The binder covered a largely hydrophobic stretch of β-strands, bordered by helices and polar loops, on tRNA pseudouridine(32) synthase from Acetobacter. All structures and rankings here were computed and describe predicted interface quality; none was tested by experiment.

Target sequence: MDTDTSGCLAIALRKQPLLALQQAFATKTAQKTYWAVVQTGPQEDTGRIDLPLEKQSSKKGWRMVASPSGAAAATRWKVLGRNKDLCWLELILETGRTHQARVHCAAMNWPILGDPLYGTPHPQGLHLLARSLTLPFSPPITAIAPPRTGMKAALQACGWTPDKETKL

Starting minibinder, 63 residues: MKIRYKNEPPVEVEVIGELISPKGPDILIVDVDGEPLDDAFEKGFVSVYAFGFLPKDLELEED

Predicted structure:
């Protein structure tokens, strides 16, 4: 099963809006939050992972690894809920490196549930959600994606309930 | 609505946000269940790469 992030996806339908989106992400004026369910999880309630990442390639493929010589990468995280085996995190990526959330969580010894490359495959797939996206237009546009069905059991185990879903 | 990336099967998506101009919709934000994101989204979450693929790699379909 391929690894896929679910949630918000912005699609520009004309060239000028496309360039505006590209600029918003390049300048980090678009605001993004992720949800992840990780195995184990941090002991603290908030924190920041600051681990440079680099691509490691071979004839069979590639993966990202934490490396002092890699490109700067930082992820802020906040615990939204947990049980004894799982932890529900809010993530804010301060940089946008390939697989950053996945590699950062794995490097901390709490891989994202269902990550087949950096963790352990799961029948319900990768538990990483592009939860919210705010685009810097006038007025600002905010979208919030609810968790997909495959993530709900793990989220509920960590204290999520359906009444926490609000569309704005 | 359905979207299809490259030669992948179409997936159903829900529109959860939009920017509209007098000429019609400029930007859609859709809720994706992961499937069409593989290749283009390796470039990041916003992976708004989708906004770069509409004429060639991404198609929008009504239900």
């Amino acid at each position: 099963m391929d690894t896929d992030t679910s949630g918000c996806l912005a699609i520009a339908l004309r060239k000028q809006p496309l360039l505006a989106l590209q600029q918003a992400f390049a300048t980090k004026t678009a605001q993004k939050t992720y949800w992840a369910v990780v195995q184990t999880g941090p002991q603290e309630d908030t924190g920041r992972i600051d681990l440079p990442l680099e691509k490691q390639s071979s004839k069979k493929g590639w993966r990202m690894v934490a490396s002092p010589s890699g490109a700067a990468a930082a992820t802020r995280w906040k615990v939204l809920g947990r049980n004894k085996d799982l932890c529900w995190l809010e993530l804010i990526l301060e940089t946008g490196r390939t697989h950053q959330a996945r590699v950062h969580c794995a490097a901390m010894n709490w891989p994202i549930l269902g990550d087949p490359l950096y963790g352990t495959p799961h029948p319900q797939g990768l538990h990483l959600l592009a939860r919210s996206l705010t685009l810097p237009f006038s007025p600002p546009i905010t979208a919030i994606a609810p968790p997909r069905t495959g993530m709900k059991a793990a989220l509920q185990a960590c204290g999520w309930t359906p009444d926490k879903e609000t569309k704005l | 609505m359905k979207i299809r990336y490259k030669n992948e099967p179409p997936v159903e998506v829900e529109v959860i946000g939009e920017l509209i101009s007098p000429k019609g919709p400029d930007i859609l934000i859709v809720d994706v269940d992961g499937e069409p994101l593989d290749d283009a989204f390796e470039k990041g979450f916003v992976s708004v790469y989708a906004f770069g693929f509409l004429p060639k790699d991404l198609e929008l379909e009504e239900d």

Residues are the binder's unless marked as the target's. At the start, the segment from D26 to V32, mostly the third strand, paired through backbone hydrogen bonds with target G7, L9, I11 and L13.

## Variant 1: E35→M

E35, in a loop, had no steady contact with the target. The variant ranked better and became the parent sequence. Methionine only grazed target T5, but the binder shifted: V48 formed a backbone hydrogen bond with target A12, and Y49 met target L18. Removing a negative charge near the target's acidic N-terminus may have helped.

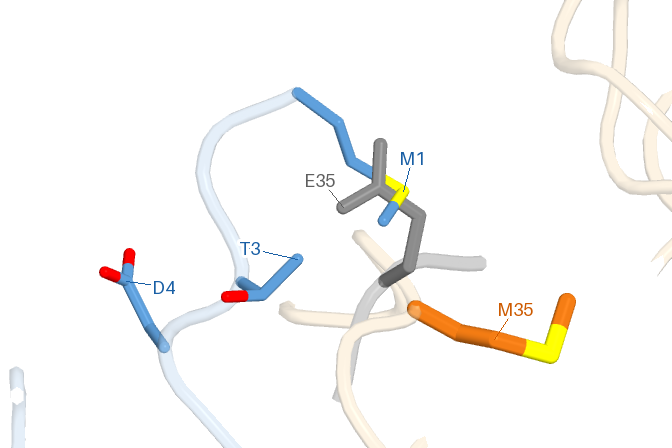
E35→M near target M1, T3 and D4, with the old side chain gray, the new one orange and target residues blue. The close-ups each come from a single predicted structure, whose polar contacts are dashed; the discussion ignores those that don't recur across predictions.

## Variant 2: G17→S and F45→L

G17, in the second strand, lightly touched target A143, and F45, in the fourth, rested against target F25. This pair ranked worse. Serine brushed target I141, T142 and A143, leucine found no steady partner, and the shifted binder lost the V48 backbone bond. Either edit could have been responsible.

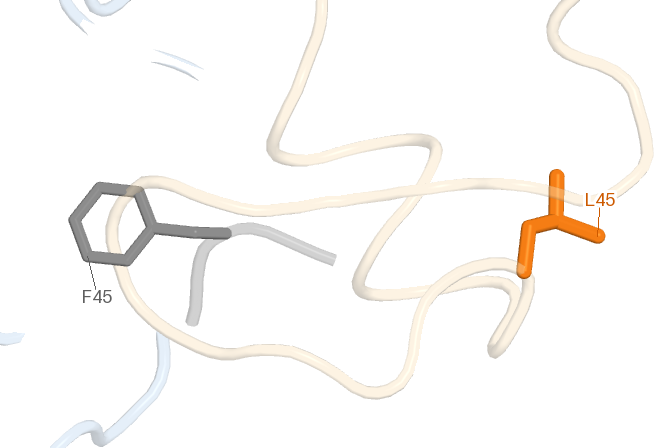
F45→L, with the old binder laid onto the new pose and no target residue close enough to draw.

## Variant 3: F45→P and V48→L

F45 touched target F25, while loop residue V48 lay against target I11 and bonded to the target A12 backbone. The ranking was about level, and the parent sequence stayed. In a shifted pose, proline met target G96 and leucine had no lasting contact. A salt bridge from D33 to target R148 may have offset the losses.

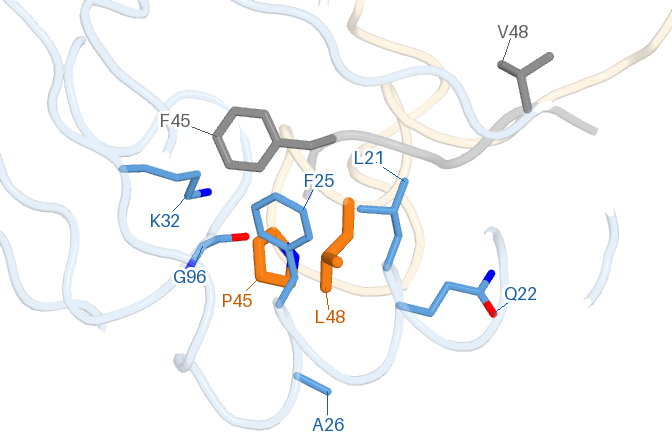
F45→P and V48→L, overlaid on the new pose, with target L21, Q22, F25, A26, K32 and G96.

## Variant 4: I16→R and I27→R

Both strand isoleucines covered nonpolar surface, I16 at target A143 and A145, and I27 at target P17, L21 and F137. The variant ranked far worse and could not be placed on the target reliably. Burying charge in these hydrophobic patches was probably costly, though the two edits were not separated.

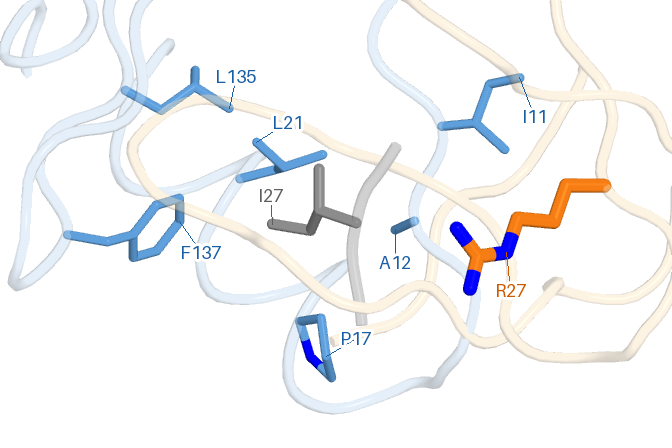
I27→R, laid onto the earlier pose, with target I11, A12, P17, L21, L135 and F137.

## Variant 5: F45→Q and S47→A

In the fourth strand, F45 contacted target F25 and S47 contacted target L18. The ranking hardly moved, and neither edit was kept. Glutamine made no steady contact, alanine grazed target A10, and the V48 backbone bond disappeared. A new bond from the K23 backbone to target R14 may have compensated.

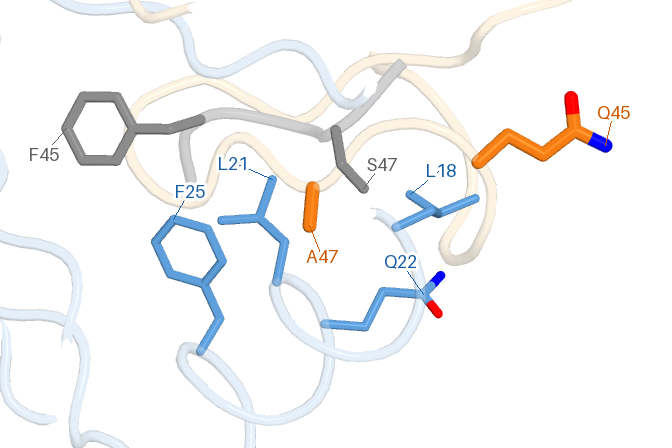
F45→Q and S47→A, overlaid on the new pose, with target L18, L21, Q22 and F25.

## Variant 6: V48→A and L58→V

V48 engaged target I11 and A12, and L58, in the fifth strand, just reached target L9. Together the edits ranked better, and both entered the parent sequence. Alanine kept the backbone bond to target A12 and met target L13, while V58 had no steady contact. In the binder's helix, A40 gained target L9 and the F41 backbone bonded to target K32. Smaller side chains may have let the binder settle closer.

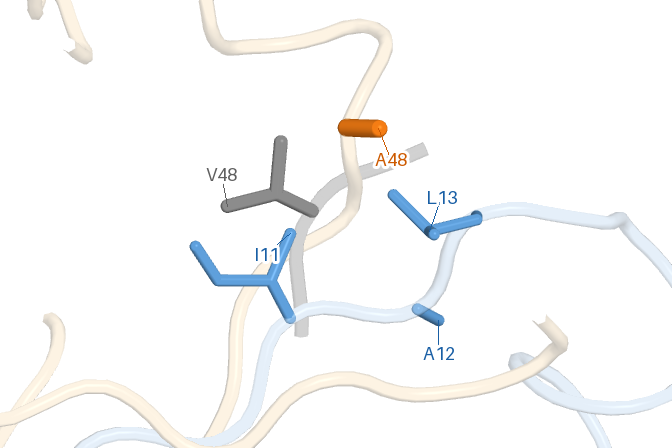
V48→A, overlaid on the new pose, with target I11, A12 and L13.

## Variant 7: P25→E and F41→Y

Loop residue P25 brushed target L13 and R14. F41 nestled against target T5 through C8 and A130, its backbone bonded to target K32 and Y34. The result ranked far worse. The binder moved, glutamate met target Q16 and P17, tyrosine only grazed target L9, and D38 lost its salt bridge to target R102. The added hydroxyl may not have fitted, although losing proline's rigidity could also have mattered.

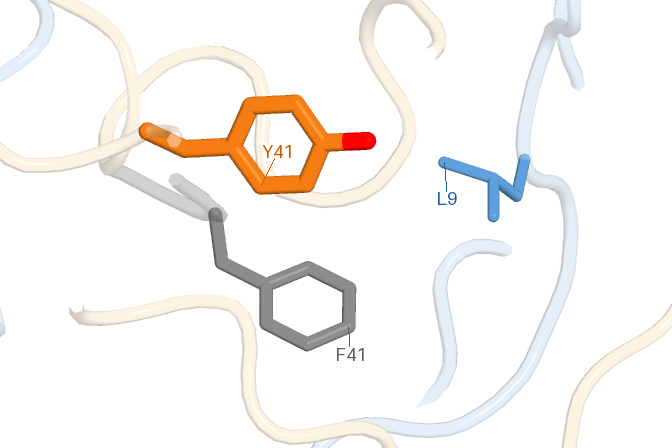
F41→Y, overlaid on the new pose, with target L9.

## Variant 8: F41→L and A48→L

F41 lay along the target's N-terminal loop, and A48 contacted target A12 and L13. With two leucines, the design ranked worse. L41 touched target T5 and L9 and kept the bond to target Y34, but L48 lost contact, as in variant 3. Leucine was plausibly too small at 41 and too bulky at 48.

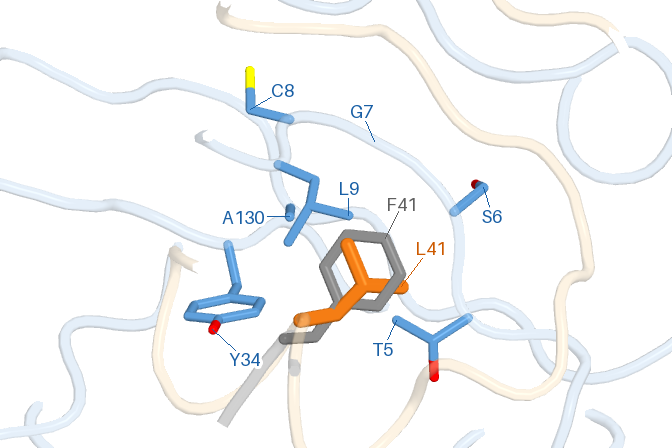
F41→L with target T5, S6, G7, C8, L9, Y34 and A130.

## Variant 9: I27→V and L28→V

I27 sat against target P17, L21 and F137, while L28 touched target L13 and bonded to the target I11 backbone. The variant ranked about the same and was not carried forward. V27 lost target P17, whereas V28 kept its contacts and added packing against target I11. Valine, hydrophobic and well suited to strands, apparently preserved what mattered.

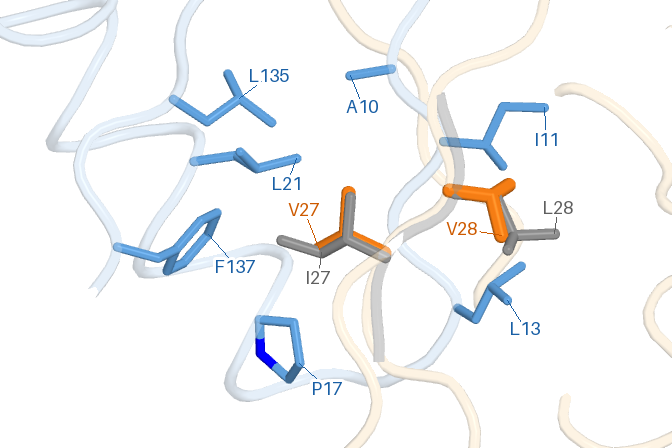
I27→V and L28→V with target A10, I11, L13, P17, L21, L135 and F137.

## Variant 10: D31→V and G44→L

D31, in the third strand, skimmed target G7, A145 and P146, and loop residue G44 shared a backbone bond with target A10. These edits ranked worse. Valine settled against target A145, but L44 lost the bond, and helix contacts with target S6 and L9 lapsed. The loop after the helix may have needed glycine's flexibility.

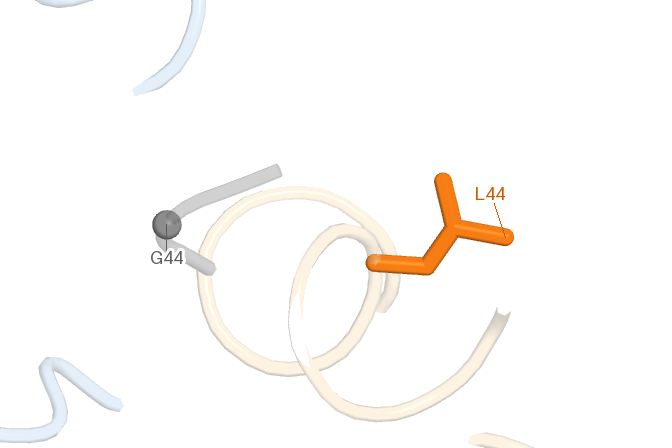
G44→L, overlaid on the new pose, with no target residue close enough to draw.

## Variant 11: I27→V and E42→R

I27 touched target P17, L21 and F137. E42, in the helix, lay against target T98 and hydrogen-bonded to target K32 and H99. The combination ranked worse. Valine again lost target P17, arginine held no steady contact, and the binder shifted. Since variant 9 had tolerated I27→V, the charge reversal near basic target residues was the likelier cause.

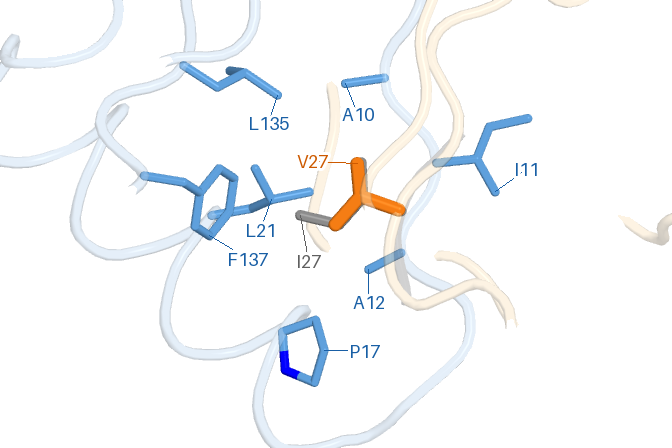
I27→V with target A10, I11, A12, P17, L21, L135 and F137.

## Variant 12: L60→I and E61→Y

In the fifth strand, L60 grazed target L13 and E61 had no steady partner. The variant ranked better and became the parent sequence. Isoleucine only brushed target I11 and L13, and tyrosine stayed off the interface, so their own contacts did not explain the gain. Elsewhere, I3 reached target I11 and Y49 reached target R14 and K15, while A40 and G44 lost contacts.

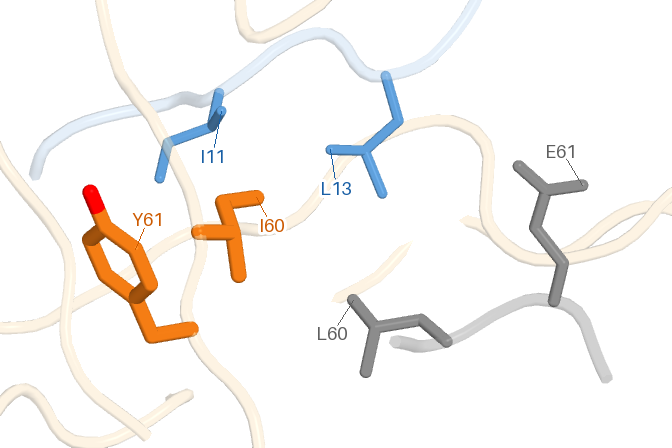
L60→I and E61→Y, overlaid on the new pose, with target I11 and L13.

## Variant 13: V32→I and D33→G

In the loop after the third strand, V32 bonded to target G7 and touched target L9. D33 lay against target S6 and R148, near the like charge of target D2. This variant ranked far worse. Isoleucine kept valine's contacts, but glycine only skimmed target S6, and D38 and F41 each lost a hydrogen bond. A loop loosened by glycine was a plausible cause, though not an isolated one.

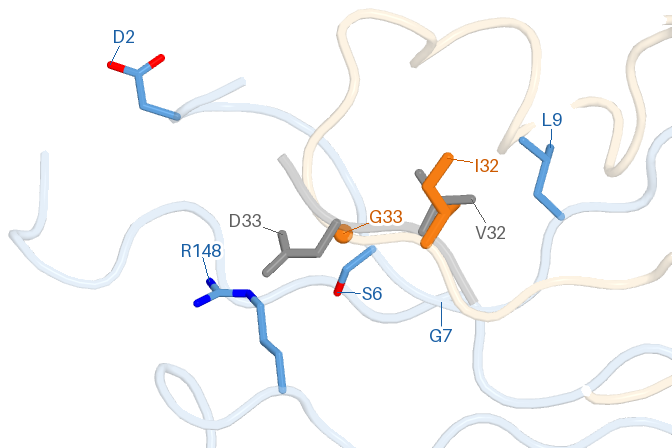
V32→I and D33→G with target D2, S6, G7, L9 and R148.

## Variant 14: D38→S and F45→M

Helix residue D38 hydrogen-bonded to target T5 and formed a salt bridge with target R102. F45 by now sat among target A10, L18, L21, Q22 and F25. The pair ranked worse. Serine merely brushed target D2, while methionine kept all of those neighbors except target L18. The lost polar bonds probably contributed.

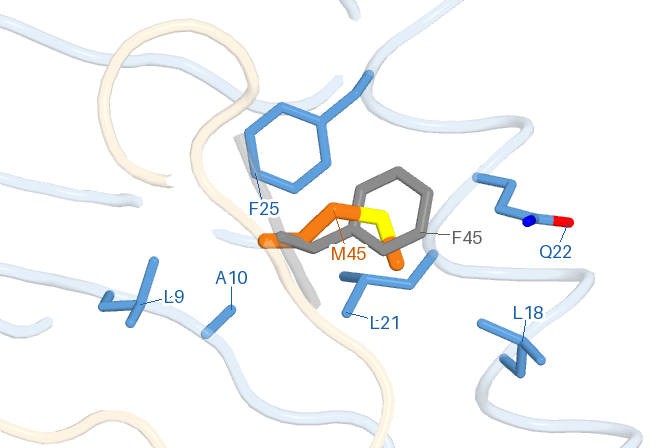
F45→M with target L9, A10, L18, L21, Q22 and F25.

## Variant 15: D38→Y

D38 linked the helix to target T5 and R102. Replacing it alone ranked far worse. Tyrosine made no steady contact, and D33, F41 and F51 each lost an interaction too. The site seemed to favor a short, acidic side chain that could pair with the target's arginine.

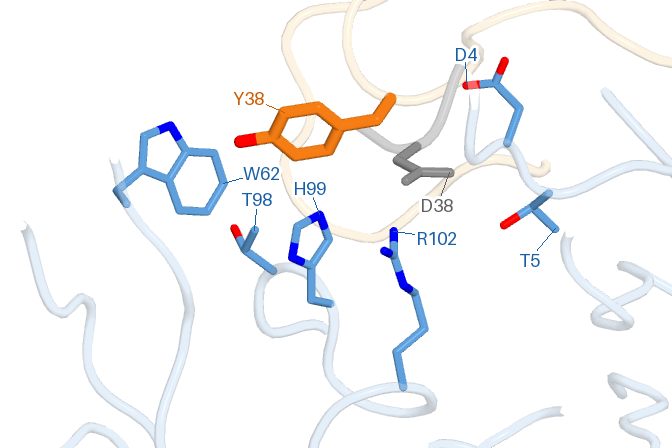
D38→Y with target D4, T5, W62, T98, H99 and R102.

## Variant 16: M35→V

M35 lightly touched target D4 and T5. Valine there ranked far worse. It made the same faint contacts, which left the drop unexplained locally. However, D38 traded its bond with target T5 for one with target H99, and I3 and D33 lost packing. The β-branched side chain may have reshaped the loop, and a lack of charge was evidently not enough.

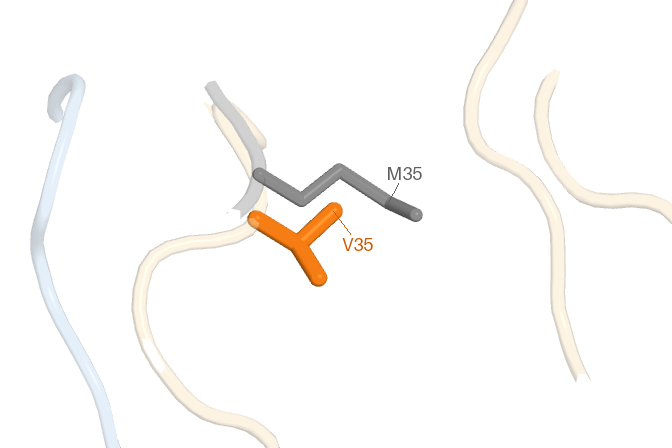
M35→V, with no target residue close enough to draw.

## Variant 17: D31→A and F45→I

D31 skimmed target G7, A145 and P146, and F45 contacted target A10, L18, L21, Q22 and F25. The design ranked worse. Alanine kept the same light contacts, but isoleucine reached only target L21 and F25. G34 and M35 gained backbone bonds to target T5, while D38 lost both its polar links. Reduced packing at 45 and the disengaged aspartate likely outweighed the gains.

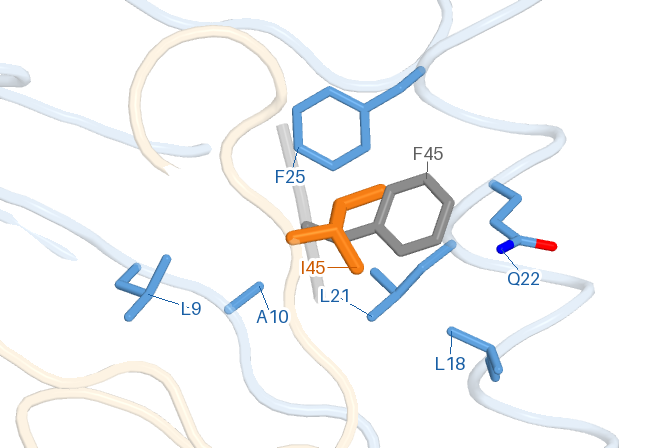
F45→I with target L9, A10, L18, L21, Q22 and F25.

## The resulting design

Variant 12 was the best overall, carrying E35→M, V48→A, L58→V, L60→I and E61→Y. It ranked far better than the start, with a confidently predicted interface.

Final sequence: MKIRYKNEPPVEVEVIGELISPKGPDILIVDVDGMPLDDAFEKGFVSAYAFGFLPKDVEIYED

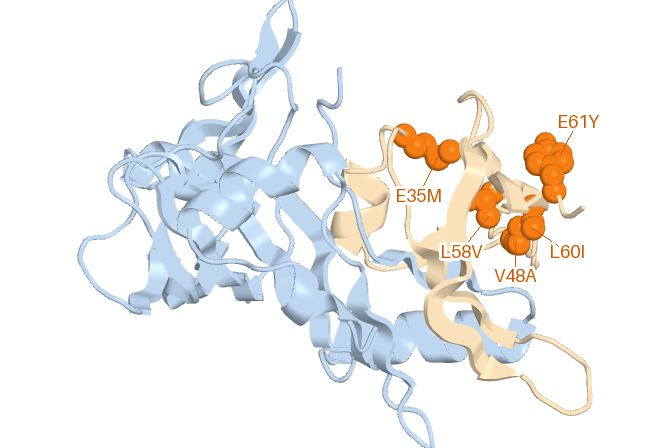
The final complex, with the target pale blue, the binder pale orange and side chains that differ from the start as orange spheres.

The predictions favored a binder that paired its backbone with the target's G7 to L13 stretch through D26, L28, V30 and V32, and through V46 and A48. Hydrophobic I16, L19, I27 and I29 covered the neighboring nonpolar surface, with valine tolerated at 27 and 28. Phenylalanine suited 41, and also 45 once it was seated against the target's helix. Acidic side chains were preferred at 38, opposite target R102, and probably at 33 and 42. Methionine ranked best of the residues tried at 35, and small residues appeared to suit 44 and 48.

The predictions argued most directly against tyrosine at 38 and valine at 35. Paired edits also suggested avoiding arginine at 16, 27 and 42, tyrosine or leucine at 41, and glycine at 33.